The starting design is a nanobody with no reliable modelled position on its target, a bacterial YwbE family protein. Structures here are computed, and every verdict on binding comes from a prediction about the interface, not a measurement.

Target: MNGKNRKDIAAGLEVEIVLKQDQRTGKRTRGIVKDILTNSSTHPHGIKVRLTDGQVGRVQEIIRKGQ

Starting nanobody: EVQLVESGGGLVQAGGSLRLSCAASGFTFADYQVDWYRQAPGKQRVVVASILKVGTTAYSNSVKGRFTISRDNAKNTVYLQMNSLKPEDTAVYYCAADNVDSQIPGGPKYWGQGTQVTVSS

Here is the predicted structure of the unmutated complex.
């Protein structure tokens, strides 16, 4: 599931994000959502979140149970 | 003093084209992601196009293939080329600058005052 719709993202979900420093390579960082930082309902680069470890980036994929 | 100024809006017939500009002063667009938002009457403000610091573009499905975002860092300006305009594209268009590292809730830190685009049938 992509991370472009704010309604699909909530605290506690496991996600893959792209950090600002990784935008060139597309490297993904896996973590648990703490906060949603994008106010708009959608964003074409992905909804910006803060992970529980403090890292910030844009959601590229929402991980589901069984991963 | 940070300022974003949109220009290039106006009245256009359906099927026509407009080019919007967003000029920044007081800061350098080169370090920022820049988004174009639009707000139709009675609707929420939504993102239609976005360009990352590294130049990667992305679009909403409603405008993909018709709108093109670009940046000219030498002129500190971002553009939105709007082709094949439709009446549903009628809205106030805003540019907004977002530092991806910002941990402040609520979206982009800097906003322009908007430029009206009206597409008649």
């Amino acid at each position: 599931m992509n991370g472009k719709n704010r309604k699909d993202i909530a605290a506690g979900l496991e996600v893959e994000i792209v950090l600002k420093q990784d935008q060139r390579t597309g490297k993904r960082t896996r973590g648990i959502v703490k906060d949603i930082l994008t106010n708009s309902s959608t964003h074409p680069h992905g909804i910006k979140v803060r992970l529980t470890d403090g890292q910030v980036g844009r959601v590229q994929e929402i991980i589901r149970k069984g991963q | 003093e940070v300022q974003l100024v949109e220009s290039g809006g106006g009245l256009v017939q359906a099927g026509g084209s407009l080019r919007l500009s967003c000029a920044a002063s007081g800061f350098t667009f080169a370090d920022y992601q820049v988004d174009w938002y639009r707000q139709a009457p009675g609707k929420q403000r939504v993102v239609v196009a976005s360009i990352l610091k590294v130049g990667t573009t992305a679009y909403s499905n409603s405008v993909k293939g018709r709108f093109t975002i670009s940046r000219d860092n030498a002129k500190n300006t971002v553009y939105l080329q709007m082709n094949s305009l439709k009446p549903e594209d009628t809205a106030v268009y805003y540019c907004a600058a977002d530092n991806v590292d910002s941990q402040i809730p609520g979206g982009p830190k800097y906003w322009g005052q908007g430029t009206q685009v009206t597409v008649s049938s």

Each round mutates the baseline, the best design so far. Residues belong to the nanobody unless marked as the target's.

Problem: Lys53 in CDR2 has no dependable contacts. What does tyrosine in its place do?

Solution: It is predicted to improve binding and enters the baseline. Tyr53 lies against target Lys20 and Gln23 and hydrogen-bonds to that lysine's backbone, so ring and hydroxyl probably help anchor the loop.

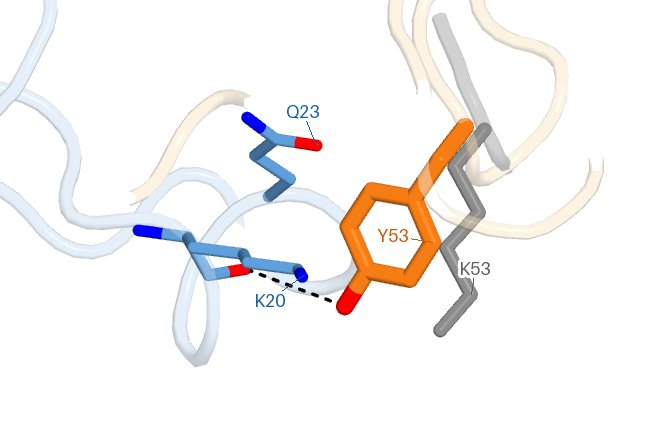
Tyrosine (orange) in place of Lys53 (gray), with target Lys20 and Gln23 (blue). Each close-up shows one of several predicted models, with close polar atoms joined by dashes; the text follows the consensus of the predictions, so the two can differ.

Problem: Ser50 hydrogen-bonds to target His45, and Asp98 forms a salt bridge with target Lys48. What about threonine in place of each?

Solution: The variant ranks far lower and has no reliable placement. An added methyl may crowd position 50, or the lost charge may matter.

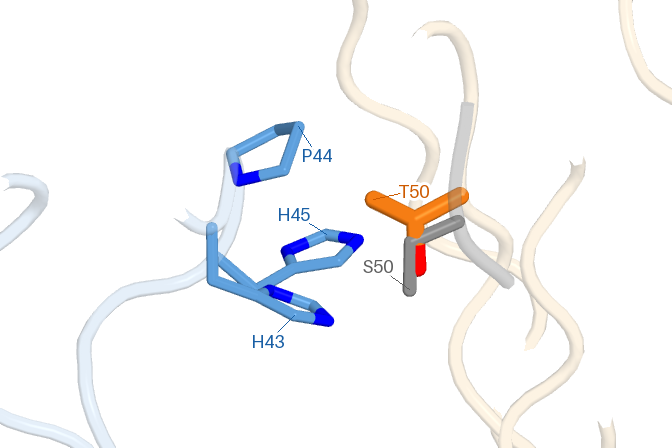
Threonine in place of Ser50, with target His43, Pro44 and His45.

Problem: Ile51 grazes target His45, while Gly107 shares a backbone hydrogen bond with target Leu37. How do asparagine in place of Ile51 and arginine in place of Gly107 fare?

Solution: The predicted effect is strongly negative. No convincing complex forms, perhaps because CDR3 needs glycine's flexibility or CDR2 needs isoleucine's hydrophobic support.

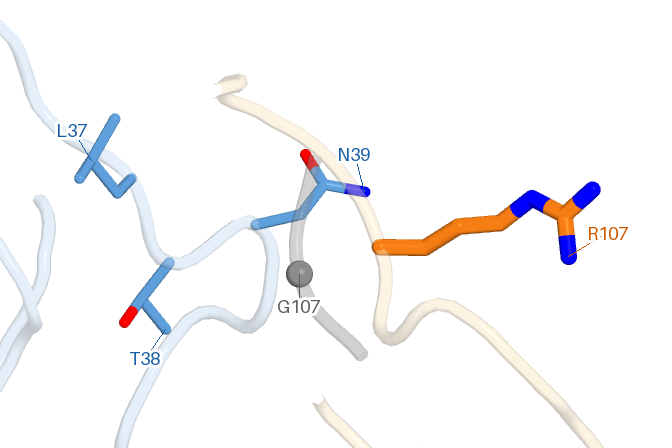
Arginine in place of Gly107, with target Leu37, Thr38 and Asn39.

Problem: In CDR3, Val100 rests on target Lys20, and Lys109 has no lasting target contact. What follows from leucine in place of Val100 and aspartate in place of Lys109?

Solution: This is a better predicted binder, and both mutations are kept. Leu100 reaches target Lys48, Gly57 and Arg58 as well as Lys20. Asp109 stays unengaged, making leucine's longer reach the likelier, though unproven, cause.

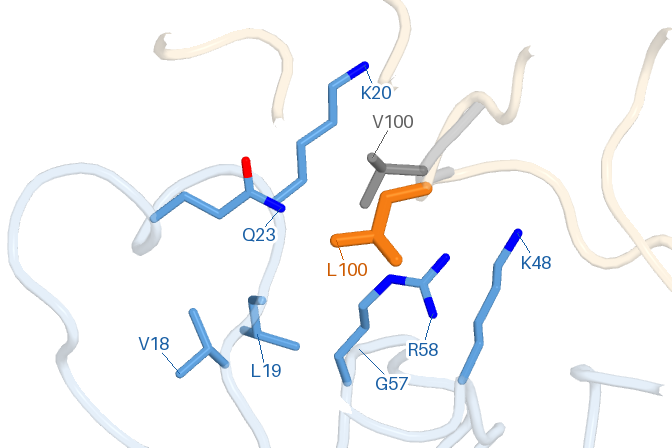
Leucine in place of Val100, with target residues including Lys20, Lys48, Gly57 and Arg58.

Problem: Leu52 sits against target Gln23 and His45, and Gly107 bonds to target Leu37. What about asparagine in place of Leu52 and tyrosine in place of Gly107?

Solution: The pair is predicted to impair binding. Asn52 hydrogen-bonds to target Gln23 but leaves His45, and Tyr107 loses the backbone bond. These losses apparently outweigh contacts gained elsewhere.

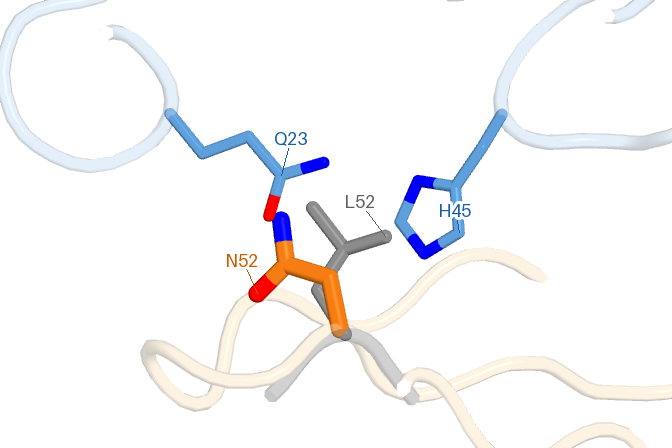
Asparagine in place of Leu52, with target Gln23 and His45.

Problem: Val54 touches target Gln23 and Arg24, and Gly106 bonds backbone to backbone with target Leu37. How do leucine in place of Val54 and glutamine in place of Gly106 compare?

Solution: The design ranks lower. Leu54 keeps only target Arg24, Gln106 trades its bond for packing, and Gln103 loses a hydrogen bond to target Arg50. Either mutation could be responsible.

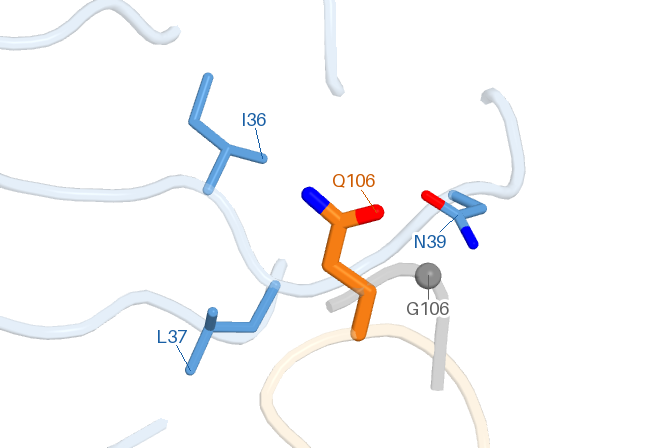
Glutamine in place of Gly106, with target Ile36, Leu37 and Asn39.

Problem: Leu52 meets target Gln23 and His45, and Asn99 hydrogen-bonds to target Lys20 and Lys48. What happens with threonine in place of Leu52 and arginine in place of Asn99?

Solution: Together they are predicted to be harmful. Thr52 loses target Gln23, and Arg99 brings positive charge near target Lys20, where repulsion is likely.

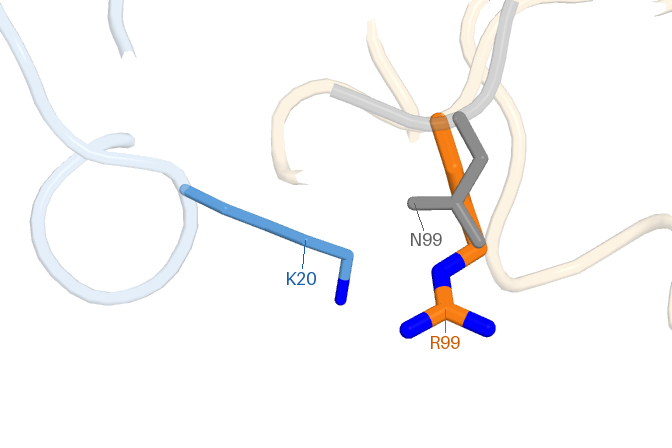
Arginine in place of Asn99, with target Lys20.

Problem: What does leucine in place of Val54, the neighbour of target Gln23 and Arg24, do alone?

Solution: The predicted effect is negative. Contact with target Gln23 again disappears, although Asp101 gains a salt bridge to target Lys20. Compact valine seems to fit this helical patch better.

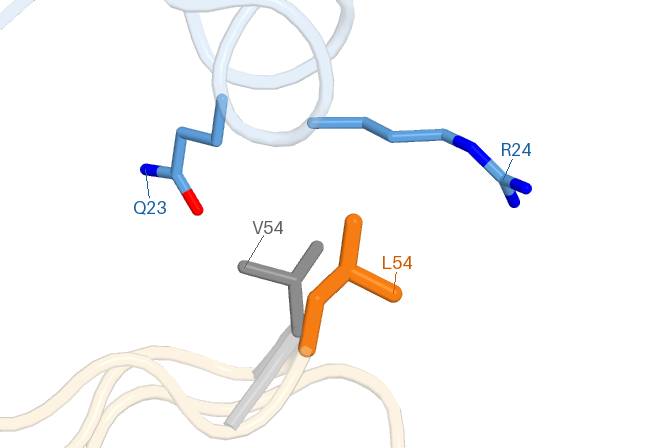
Leucine in place of Val54, with target Gln23 and Arg24.

Problem: Leu52 spans target Gln23 and His45, while Gln103 hydrogen-bonds to target Arg50 and touches target Val56. What about serine in place of Leu52 and tyrosine in place of Gln103?

Solution: The result is a poorer predicted binder. Ser52 hardly reaches its partners, and Tyr103 gives up target Val56 and the side-chain bond. Both losses may contribute.

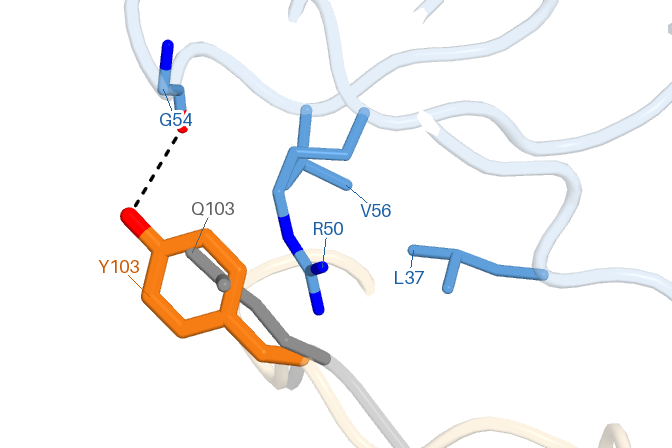
Tyrosine in place of Gln103, with target Leu37, Arg50 and Val56.

Problem: Ser50 hydrogen-bonds to target His45, and Ser102 to target Lys48. How does threonine in place of each fare?

Solution: Predicted binding is severely impaired, leaving no trustworthy pose. Threonine retains the hydroxyl, which suggests its methyl branch is the obstacle at one site or both.

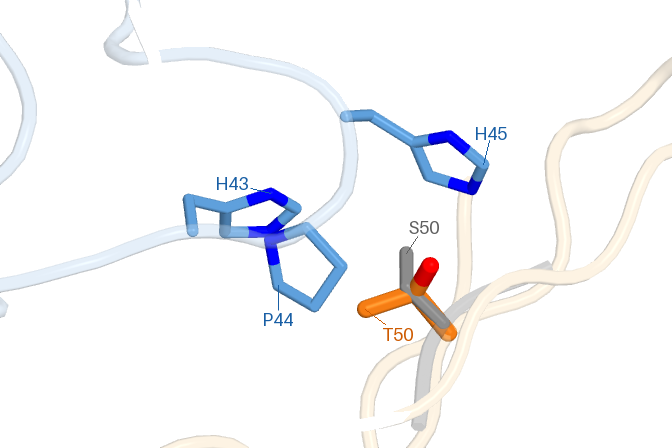
Threonine in place of Ser50, with target His43, Pro44 and His45.

Problem: Ser50 engages target His45, and Tyr53 covers target Lys20 and Gln23. What comes of glutamine in place of Ser50 and threonine in place of Tyr53?

Solution: This variant ranks far lower and cannot be placed with confidence. Glutamine may be too long, and threonine removes the ring that apparently steadied CDR2.

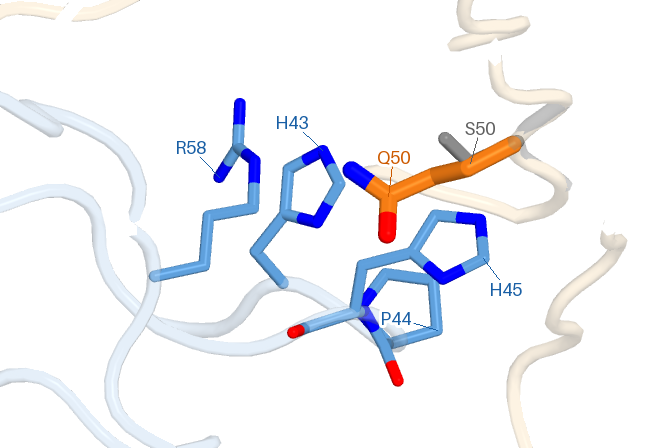
Glutamine in place of Ser50, laid onto the baseline's pose, with target His43, Pro44, His45 and Arg58.

Problem: Leu52 contacts target Gln23 and His45, and Tyr53 bonds to the backbone of target Lys20. What about alanine in place of Leu52 and phenylalanine in place of Tyr53?

Solution: The pair is predicted to be very harmful. Phe53 still packs but lacks the bonding hydroxyl, and Ala52 only brushes its partners. CDR2 probably loosens its hold.

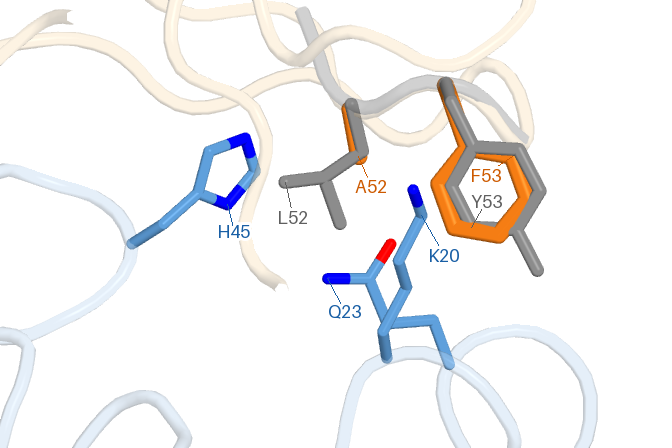
Alanine in place of Leu52 and phenylalanine in place of Tyr53, with target Lys20, Gln23 and His45.

Problem: Ile104 lightly touches target Leu37. What does tryptophan in its place do?

Solution: It is predicted to impair binding. Trp104 merely skims target Leu37 and Arg50, while Gln103 loses a hydrogen bond to that arginine. The bulky ring may disturb its neighbour.

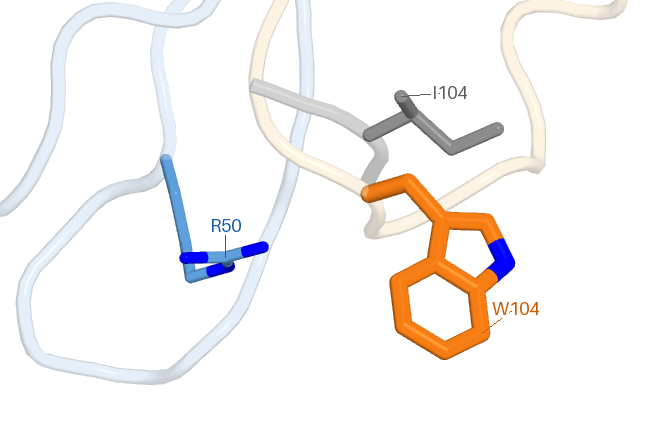
Tryptophan in place of Ile104, with target Arg50.

Problem: Val54 leans on target Gln23 and Arg24, and Asn99 bonds to target Lys20 and Lys48. How do threonine in place of Val54 and aspartate in place of Asn99 compare?

Solution: They rank lower. Thr54 keeps both partners and Asp99 gains a salt bridge with target Lys20, so the contacts do not explain the drop.

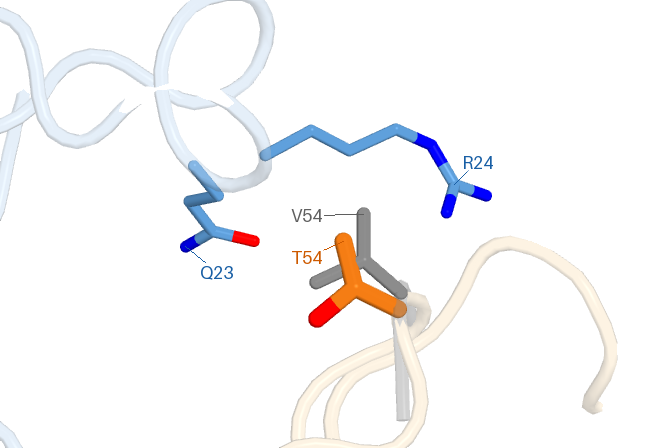
Threonine in place of Val54, with target Gln23 and Arg24.

Problem: Ala30 has no stable target contact, whereas Gln103 bonds to target Arg50 and touches target Val56. What about serine in place of Ala30 and proline in place of Gln103?

Solution: The predicted effect is positive, and both join the baseline. Ser30 stays unengaged, Pro103 exchanges the arginine bonds for packing against target Leu37 and Val56, and Asp101 pairs with target Lys20. Proline may stiffen CDR3 against this nonpolar patch, though its contribution is not isolated.

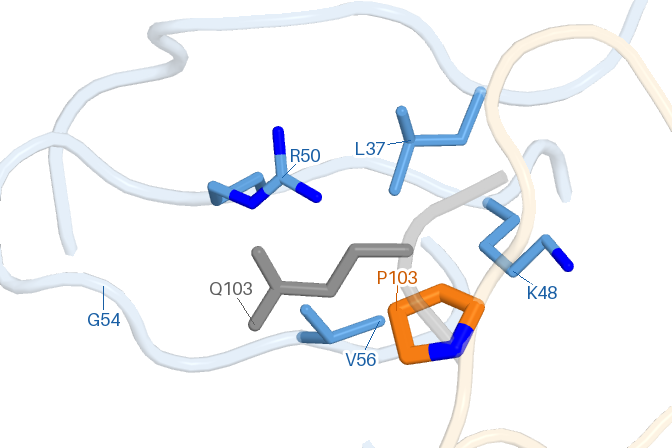
Proline in place of Gln103, with target residues including Leu37, Arg50 and Val56.

Problem: Gln33 in CDR1 hydrogen-bonds to target His43 and Arg58, and Leu52 meets target Gln23 and His45. What follows from glutamate in place of Gln33 and phenylalanine in place of Leu52?

Solution: Predicted binding is about unchanged, so the baseline stays. Glu33 forms a salt bridge with target Arg58 and Phe52 keeps both partners. Any gain may be offset as Tyr53 loses its hydrogen bond and Pro103 leaves target Val56.

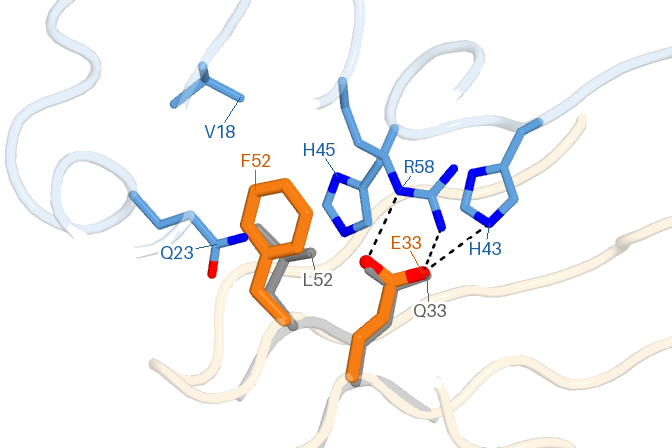
Glutamate in place of Gln33 and phenylalanine in place of Leu52, with target Gln23, His43, His45 and Arg58.

Problem: Leu52 lies on target Gln23 and His45, and Tyr59 grazes target Pro44. How do isoleucine in place of Leu52 and phenylalanine in place of Tyr59 fare?

Solution: This is a far poorer predicted binder. Both positions keep their contacts. Elsewhere some form and others break, including Thr56's backbone bond to target His45, but nothing clearly explains so large a fall.

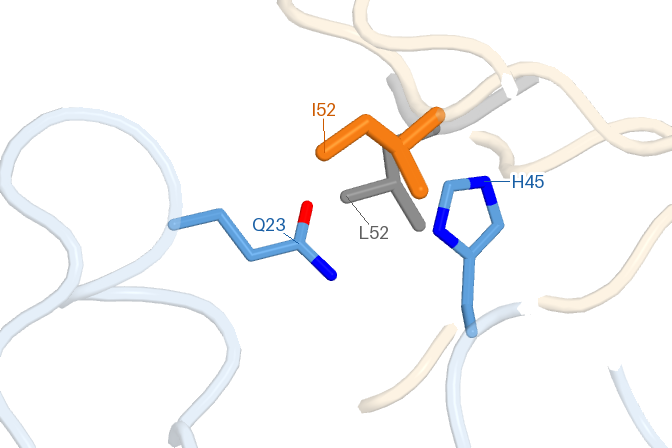
Isoleucine in place of Leu52, with target Gln23 and His45.

Problem: Ser50 hydrogen-bonds to target His45, and Asn99 to target Lys20. What about aspartate in place of Ser50 and glutamate in place of Asn99?

Solution: The predicted effect is sharply negative, with no dependable pose. Although acids might seem suited to this basic surface, position 50 may have room only for something as small as serine.

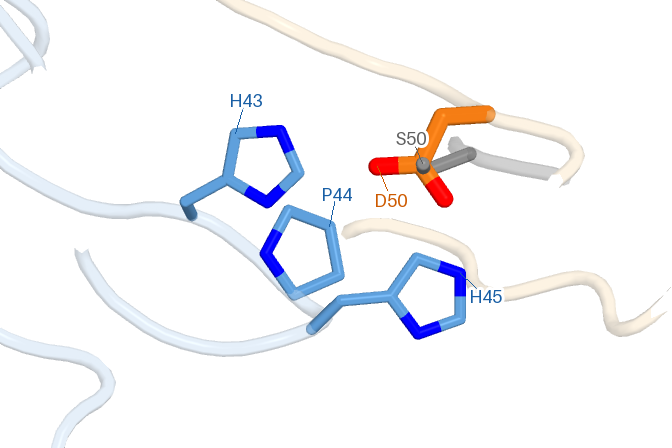
Aspartate in place of Ser50, with target His43, Pro44 and His45.

Problem: Thr57 brushes target His45, and Ile104 skims target Leu37 and Lys48. What happens with proline in place of Thr57 and lysine in place of Ile104?

Solution: The pair is predicted to be helpful and is kept. Both positions remain peripheral, but Thr56 now settles against target His45. Proline may shape that stretch of CDR2, though neither mutation is tested alone.

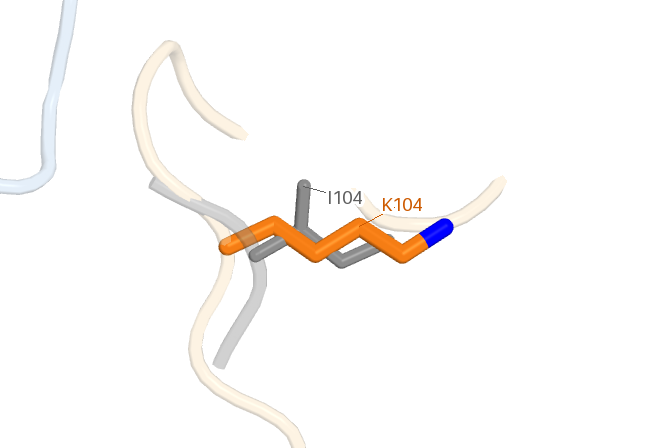
Lysine in place of Ile104, with no target residue near enough to draw.

The best design ranks far higher than the start and has a confidently predicted interface. It carries Ser30, Tyr53, Pro57, Leu100, Pro103, Lys104 and Asp109.

Final nanobody: EVQLVESGGGLVQAGGSLRLSCAASGFTFSDYQVDWYRQAPGKQRVVVASILYVGTPAYSNSVKGRFTISRDNAKNTVYLQMNSLKPEDTAVYYCAADNLDSPKPGGPDYWGQGTQVTVSS

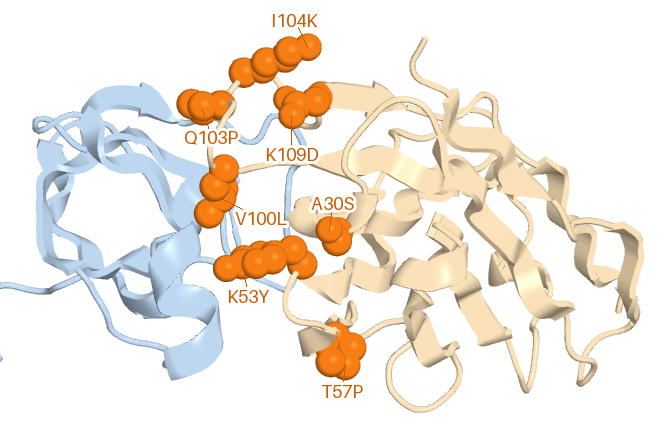
The final complex, with the target pale blue, the nanobody pale orange and mutated side chains as orange spheres.

Against target Lys20, Gln23, Arg24 and His45, the predictions favor a closely fitted CDR2: small serine at 50, a sizeable hydrophobic residue such as leucine at 52, tyrosine's ring and hydroxyl at 53, and compact valine at 54. Nearby, Gln33 and Asp35 hydrogen-bond to target His43.

In CDR3, they favor acids at 98 and 101 and leucine at 100 to meet target Lys20, Lys48 and Arg58, with proline at 103 against target Val56 and glycine at 107 bonding to the backbone of target Leu37.

They disfavor leucine at 54 and tryptophan at 104. Less certainly, because these mutations come in pairs, they also disfavor larger residues at 50, small or polar ones at 52, charge at 99, and replacing Gly106 or Gly107.